The starting design is a 92-residue minibinder that lays one face of a β-sheet against its target, 6-carboxy-5,6,7,8-tetrahydropterin synthase from Micrococcales. All structures and binding outcomes described here are computed rather than measured.

Target sequence: MLARNYLQPGGEEPDRHPDKKEKTMFGLTVNDHVMIAHSLPDEFFGSAQGMHGATLDVSASFTRPSLDEHSVVLDIGEAMSMLDAALSPLRYANLDEHPDFAGKLSTTEAIAEYIGQRLTESLADRPEIGISIELRENPRAAITYTVPESA

Starting design: MSRYVLSETVEVTKDGKHVVVRKFRPRDSDPDDDDNALFLVFVEDEDNPSSDAVYVATVKGKDVIFRNNDGTPVLEVDDNSIDAVLEKALEQ

Co-folded model of the target and the binder:
Amino acid sequence: MLARNYLQPGGEEPDRHPDKKEKTMFGLTVNDHVMIAHSLPDEFFGSAQGMHGATLDVSASFTRPSLDEHSVVLDIGEAMSMLDAALSPLRYANLDEHPDFAGKLSTTEAIAEYIGQRLTESLADRPEIGISIELRENPRAAITYTVPESA
Amino acid sequence: MSRYVLSETVEVTKDGKHVVVRKFRPRDSDPDDDDNALFLVFVEDEDNPSSDAVYVATVKGKDVIFRNNDGTPVLEVDDNSIDAVLEKALEQ
């Protein structure tokens, strides 16, 4: 039963085609990694409470509903350069002494948010481009942070 | 305020392998106090990315003990200088 195509008073045709085009997104994903050390001093984290290292595999995804004037999402070289710049303050860092993590736990989620916010700054002139970060500390699990759309 | 301060950084790239060693000391320590030094050792290899590693290394007597991400001791260096730590990391 195509429920949204009901008869109007004195008339008839149901409209059953939801706006599918809002679901179409083009995406460009670029990948890098960053190596950090940190501690998570909260008993919730068990053995991760002490100082330890992590290699984080990073995927940055840029999305838009319509391609630009060159029929692309974003120049791939520019995307890779922006991701490198966003990661630069984290490379080989002790996050326990990193000023942007002062007073907070440097969880994988917090790191993903940090990267996403830096990419948002780099794309301030192109707010139509959505940003999502995926971080993997191991191959079996990922943390995702999606930058909220501008209202 | 951190309990440690960064005192030295050394790095090298050789044949695609990049090693960064950062030495920290306790905030109120003598600059020559090596007994409580903390080394963070970062190893990247463009040709073998699966061998990428971060070690937390601490002083034990005259030695330095490298630990992998789960805290397991994996290497020992019988010299606590940053150059000896760097050279050991390059061998990996």
């Amino acid at each position: 039963m195509l429920a949204r195509n009901y008869l109007q008073p004195g008339g008839e045709e149901p409209d059953r085609h939801p706006d599918k085009k809002e679901k179409t997104m083009f995406g460009l994903t670029v990948n890098d990694h960053v190596m950090i050390a940190h501690s998570l001093p909260d008993e919730f984290f068990g053995s991760a409470q002490g100082m330890h290292g992590a290699t984080l595999d990073v995927s940055a995804s840029f999305t838009r509903p319509s391609l630009d004037e060159h029929s692309v999402v974003l120049d791939i070289g520019e995307a890779m350069s922006m991701l490198d710049a966003a990661l630069s303050p984290l490379r080989y860092a002790n996050l326990d002494e990193h000023p942007d993590f002062a007073g907070k736990l440097s969880t994988t989620e917090a790191i993903a948010e940090y990267i996403g916010q830096r990419l948002t700054e780099s794309l301030a002139d192109r707010p139509e481009i959505g940003i999502s970060i995926e971080l993997r500390e191991n191959p079996r699990a990922a943390i995702t942070y999606t930058v909220p759309e501008s209202a | 305020m951190s309990r440690y301060v960064l005192s030295e950084t050394v790095e090298v790239t050789k044949d695609g392998k990049h090693v960064v060693v950062r030495k920290f000391r306790p905030r109120d320590s003598d600059p020559d106090d090596d007994d409580n030094a903390l080394f963070l050792v970062f190893v990247e290899d463009e040709d073998n990315p699966s061998s990428d590693a971060v070690y937390v290394a601490t002083v034990k007597g005259k030695d330095v003990i490298f630990r992998n991400n789960d805290g397991t001791p994996v290497l020992e260096v019988d010299d606590n200088s940053i150059d000896a730590v760097l050279e050991k990391a390059l061998e990996q």

The binder's second and third strands meet target Tyr92, and the third also reaches His33, Met35, Ile36, Ala37 and Asn94. The fourth strand lies against target Met35 and Met51 through Gly53, while binder Ser2 and Phe24 touch Glu97 on a target helix. Each candidate is compared with the baseline, the best design so far.

## Candidate 1

Does mutating tyrosine 4 to arginine make the binder hold the target less well?

Prediction: No, about as well. On the first strand, Tyr4 only grazes target Glu97. Arginine hydrogen-bonds to that residue through a backbone contact, with no evident benefit. The starting design remains the baseline.

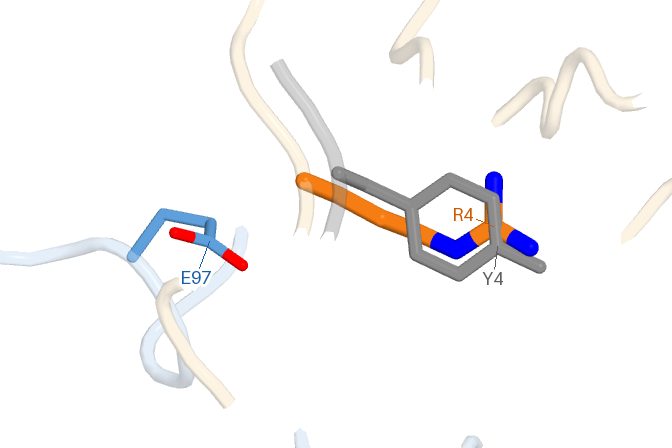
Tyrosine 4 to arginine beside target Glu97, with the old side chain gray, the new one orange and target residues blue. Dashes in these pictures mark polar contacts in a single prediction; the text counts only contacts that most of the models share.

## Candidate 2

If leucine 40 to phenylalanine were the only difference from the baseline, would binding remain the same?

Prediction: No, it would fall sharply. Leu40, on the third strand, rests against target Ala37 and Asn94. Phenylalanine keeps both and adds Met51, while binder Asn69 shifts its packing from target Gly53 to His52. The rigid ring may be too bulky here. Leucine stays.

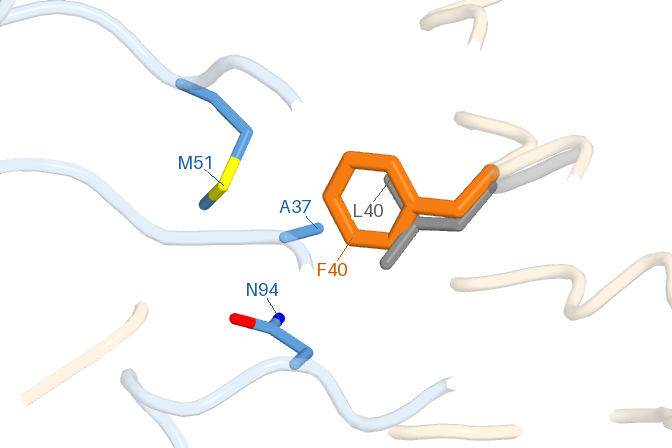
Leucine 40 to phenylalanine, with target Ala37, Met51 and Asn94.

## Candidate 3

What does glutamate 44 to leucine do to binding?

Prediction: It impairs it. From the third strand, Glu44 hydrogen-bonds to target His33 and Tyr92. Leucine still packs against Met35 and Tyr92 but cannot form those bonds, and binder His18 loses its own bond to Tyr92. These polar links probably matter, and glutamate is retained.

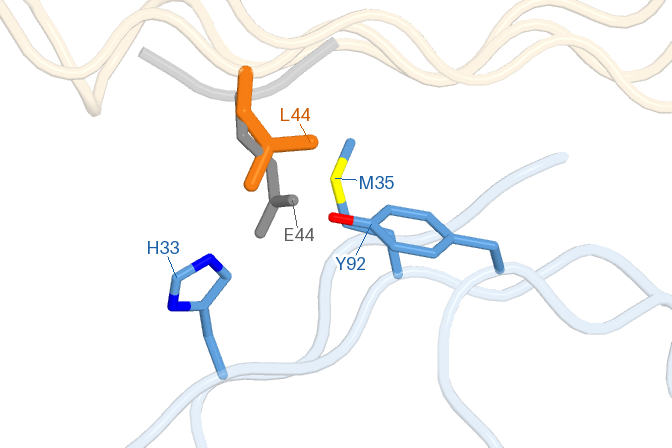
Glutamate 44 to leucine, with target His33, Met35 and Tyr92.

## Candidate 4

Is binding enhanced by valine 20 to glutamate?

Prediction: No, it is greatly diminished. Both side chains reach target Tyr92 from the second strand, but with glutamate the binder shifts. Its Val56 leaves target Met51 and His52, and its Asn69 loses a hydrogen bond to the Gly53 backbone. Burying a charge against the tyrosine ring is a plausible cause. Valine stays.

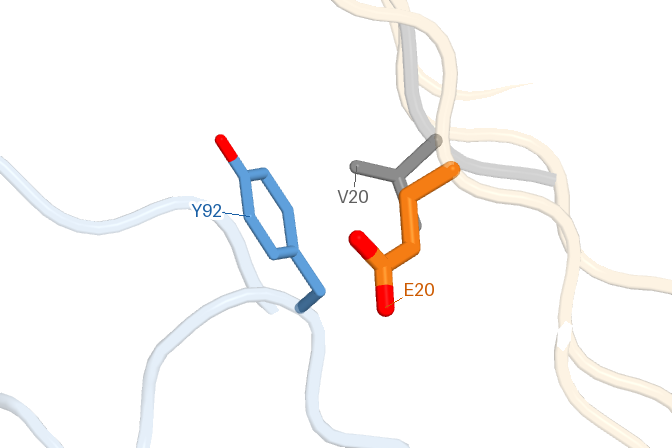
Valine 20 to glutamate, with target Tyr92.

## Candidate 5

Is phenylalanine 42 to isoleucine bad news for binding?

Prediction: Yes, binding suffers badly. Phe42, on the third strand, spans target Met35, Ile36 and Tyr92. With isoleucine the binder cannot be placed reliably, so its contacts are unknown. A shorter, branched side chain presumably cannot fill the ring's space. The baseline is unchanged.

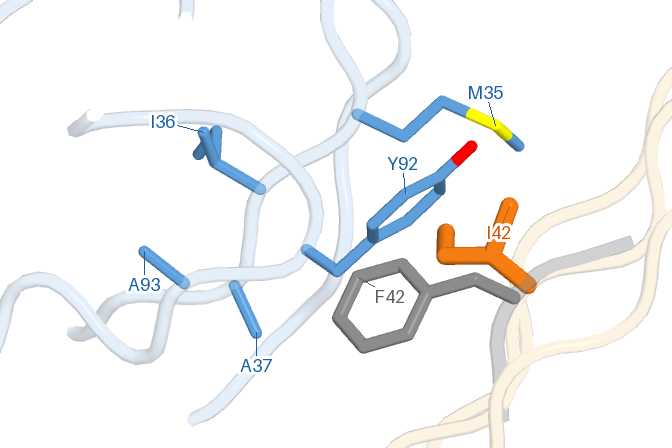
Phenylalanine 42 to isoleucine, laid onto the earlier design's pose, with target Met35, Ile36 and Tyr92.

## Candidate 6

Does a variant with histidine 18 to phenylalanine and phenylalanine 24 to leucine bind less well than the baseline?

Prediction: No, it binds better. Both positions lie on the second strand. Phe18 gives up histidine's hydrogen bond to target Tyr92 but keeps the packing. Leu24 only brushes target Met51 and Asn94, whereas phenylalanine rested on Asn94 and Glu97. Binder Arg22 also stops packing on Tyr92. A more hydrophobic neighbor may suit the tyrosine, but neither mutation can be credited alone. Both enter the new baseline.

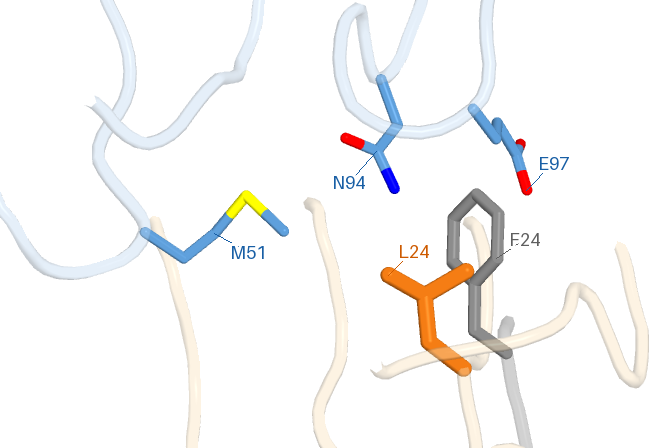
Phenylalanine 24 to leucine, with target Met51, Asn94 and Glu97.

## Candidate 7

With aspartate 52 to asparagine as the only change, would binding remain the same?

Prediction: No, it would increase. This binder loop position makes only glancing contact with target His33 and Met35 before and after, and binder Asn69 loses its bond to the target's Gly53 backbone. The contacts do not explain the gain, though removing a negative charge near Glu44 might help. Asn52 joins the baseline.

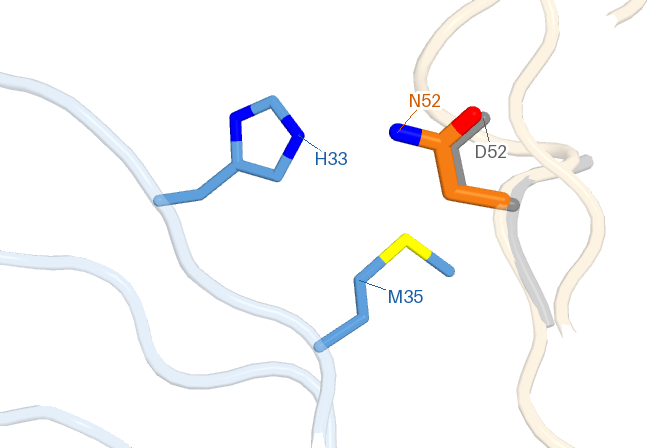
Aspartate 52 to asparagine, with target His33 and Met35.

## Candidate 8

How do arginine 22 to histidine and valine 77 to isoleucine together affect binding?

Prediction: They impair it. In the current baseline, second-strand Arg22 hydrogen-bonds to the backbone of target Tyr92, and histidine does likewise. Position 77, on the sixth strand, has no lasting target contact either way. Binder Leu6 gains a backbone hydrogen bond to target Glu97, but Ser2 stops packing on Glu97 and Val56 leaves Met51. The responsible mutation is unclear, and neither is kept.

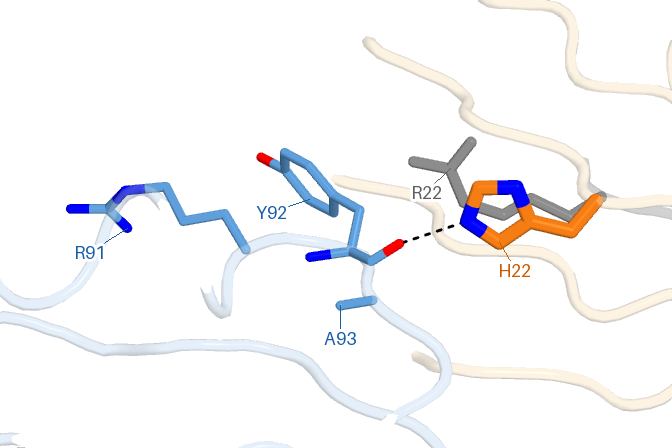
Arginine 22 to histidine, with target Arg91, Tyr92 and Ala93.

## Candidate 9

Is binding enhanced by phenylalanine 18 to histidine together with valine 56 to alanine?

Prediction: No, it is diminished. The restored histidine still packs on target Tyr92, but alanine, on the fourth strand, loses valine's hold on target Met51 and His52. Binder Tyr4 and Phe66 pick up Met51 without making up the difference. Alanine may be too small, though the reversal at position 18 could also contribute. Both are dropped.

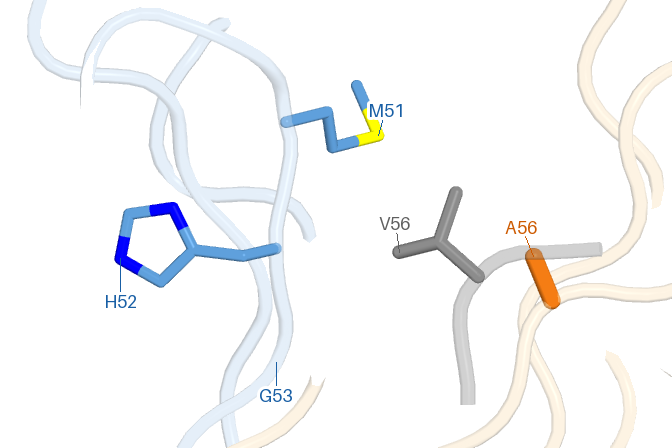
Valine 56 to alanine, with target Met51, His52 and Gly53.

## Candidate 10

Are leucine 38 to methionine and leucine 40 to isoleucine bad news for binding?

Prediction: No, the pair is roughly neutral. On the third strand, position 38 keeps its contact with target Met51, and position 40 keeps Ala37, Met51 and Asn94. Binder Asn69 regains its bond to the Gly53 backbone. Aliphatic side chains of similar size appear to do the same job here. The baseline keeps both leucines.

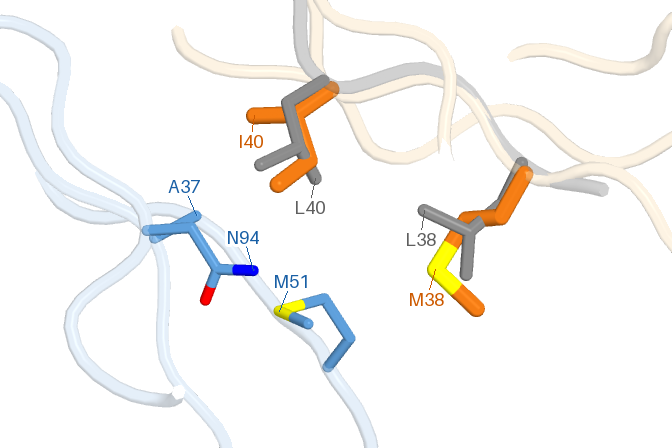
Leucine 40 to isoleucine and leucine 38 to methionine, with target Ala37, Met51 and Asn94.

## Candidate 11

Does a variant with tyrosine 4 to valine and valine 54 to tryptophan bind less well?

Prediction: Yes, much less well. Position 4 loses a faint contact with target Met51. On the fourth strand, Val54 sits against target Met35 and Gly53, whereas tryptophan leaves Met35, spreads over His52, Gly53 and Ala54, and hydrogen-bonds to the Gly53 backbone. The binder shifts, its Arg22 gaining a salt bridge to target Glu97 while its Val56 loses His52. The large ring probably displaces the sheet, although its effect is not isolated. Neither mutation is kept.

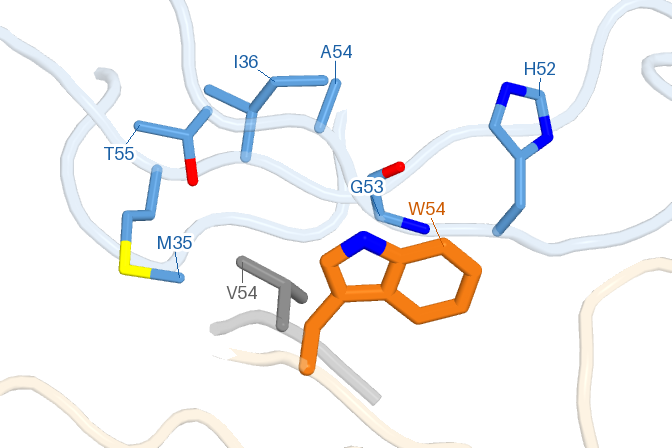
Valine 54 to tryptophan, with target Met35, His52, Gly53 and Ala54.

## Candidate 12

If phenylalanine 42 to methionine and valine 56 to leucine were the only differences, would binding remain the same?

Prediction: No, it would drop steeply. Methionine reaches the same target residues as the ring, Met35, Ile36 and Tyr92, but may fill the space less firmly. Leu56 loses target His52 and only skims Met51. New contacts from binder Asp70 and Thr72 to target His52 and Gly53 do not compensate. Either mutation could be responsible, and the baseline stands.

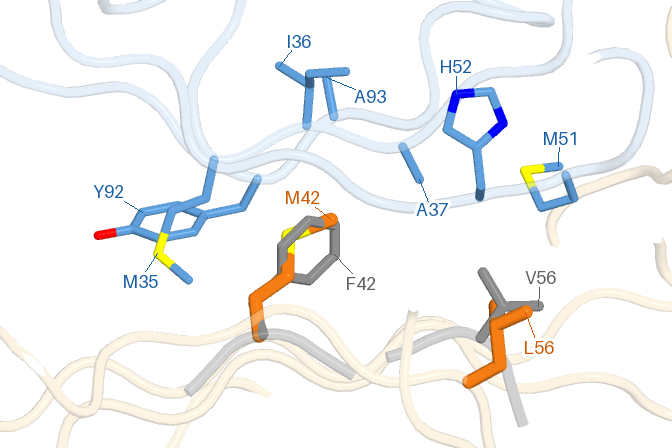
Phenylalanine 42 to methionine and valine 56 to leucine, with target Met35, Ile36, Met51, His52 and Tyr92.

## Candidate 13

What does valine 54 to isoleucine do to binding?

Prediction: It impairs it. Isoleucine keeps target Met35 and Gly53 and adds Ala54, but binder Val56 lets go of target Met51 and His52. Even one extra carbon may lift the fourth strand, offsetting contacts gained elsewhere. Valine stays.

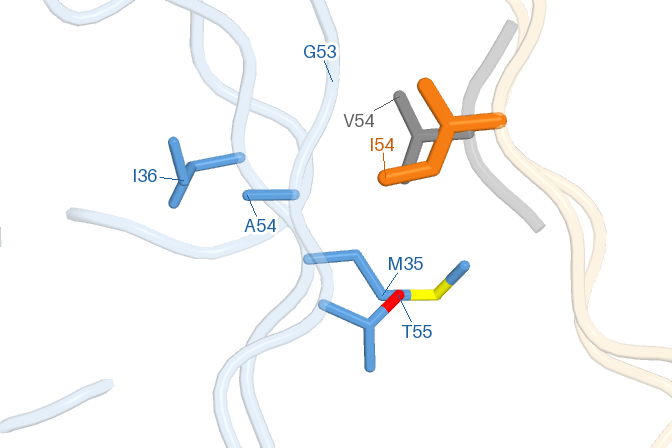
Valine 54 to isoleucine, with target Met35, Gly53 and Ala54.

## Candidate 14

Is binding enhanced by lysine 60 to aspartate?

Prediction: No, it is essentially unaltered. Neither side chain at this fourth-strand position stays in touch with the target, which probably explains why reversing the charge matters so little. Binder Asn69 again bonds to the target's Gly53 backbone without clear benefit. Lysine is retained.

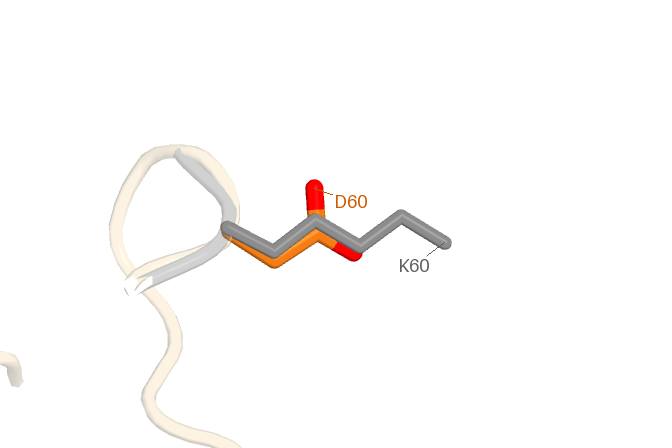
Lysine 60 to aspartate, with no target residue close enough to be drawn.

## Candidate 15

Is leucine 40 to phenylalanine bad news for binding in the current baseline?

Prediction: Yes, binding suffers heavily. Both side chains now touch target Ala37, Met51 and Asn94, and binder Arg22 gains packing on target Tyr92. The contacts do not account for the loss, but its recurrence suggests that the ring fits poorly. Leucine stays.

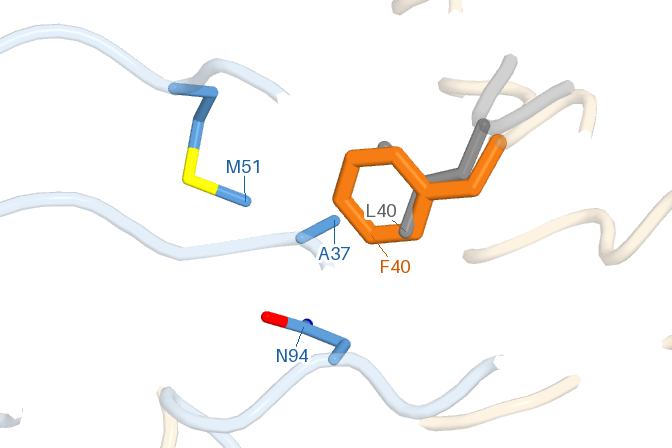
Leucine 40 to phenylalanine in the current baseline, with target Ala37, Met51 and Asn94.

## Candidate 16

Does leucine 40 to phenylalanine combined with glutamate 44 to histidine bind less well than the baseline?

Prediction: Yes, far less well. Phe40 keeps leucine's partners. His44 preserves the hydrogen bond to target Tyr92 but loses the one to His33, along with packing on Met35. Since Phe40 alone causes a large predicted loss, histidine's share is uncertain. Neither is carried forward.

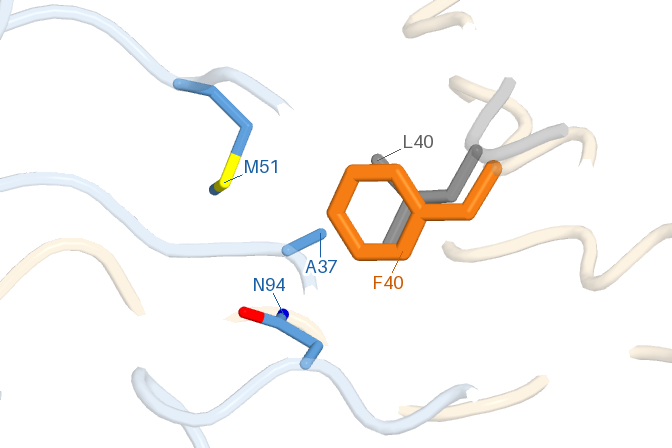
Leucine 40 to phenylalanine in the double mutant, with target Ala37, Met51 and Asn94.

## Candidate 17

If serine 2 to glutamine and glutamate 44 to isoleucine were the only differences, would binding remain the same?

Prediction: No, it would decrease. In the N-terminal loop, glutamine loses serine's contact with target Glu97, although binder Arg3 forms a salt bridge there. Ile44 packs on target Met35 and Tyr92 but forfeits the hydrogen bonds to His33 and Tyr92. This echoes leucine at position 44, though Gln2 may contribute too. Both are dropped.

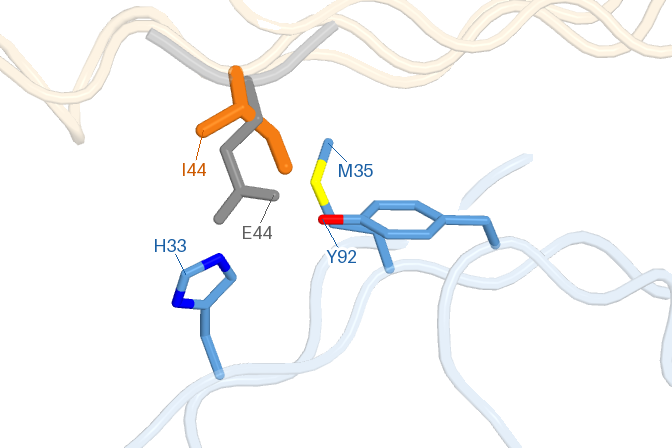
Glutamate 44 to isoleucine, with target His33, Met35 and Tyr92.

## The resulting design

Candidate 7 is the best overall. It carries histidine 18 to phenylalanine, phenylalanine 24 to leucine and aspartate 52 to asparagine, and is predicted to bind better than the starting design, with a confidently modelled interface.

Final design: MSRYVLSETVEVTKDGKFVVVRKLRPRDSDPDDDDNALFLVFVEDEDNPSSNAVYVATVKGKDVIFRNNDGTPVLEVDDNSIDAVLEKALEQ

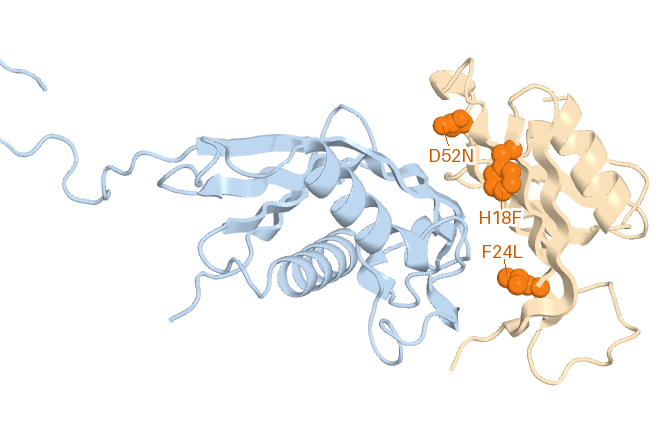
The whole final complex, with the target pale blue, the binder pale orange and side chains that differ from the start as orange spheres.

## What this target wants

The predictions favor a closely fitted hydrophobic sheet around target Tyr92, Met35 and Met51. On the binder, that means phenylalanine at 42, a small nonpolar residue such as valine at 20, and medium aliphatic side chains at 38 and 40. Valine is favored at 54 and also at 56, although alternatives at 56 appear only alongside other mutations.

Glutamate at 44 supplies the favored polar link to target His33 and Tyr92, while binder Arg22 bonds to the Tyr92 backbone. Phe18 and Leu24 are favored as a pair, and asparagine is preferred to aspartate at 52. Positions 4 and 60 appear more tolerant.

The predictions argue against a negative charge at 20, an aromatic ring at 40, replacing the ring at 42, a purely hydrophobic side chain at 44 and extra bulk at 54. New contacts do not by themselves improve predicted binding, particularly when they cost the binder its fit against target Met51 and His52.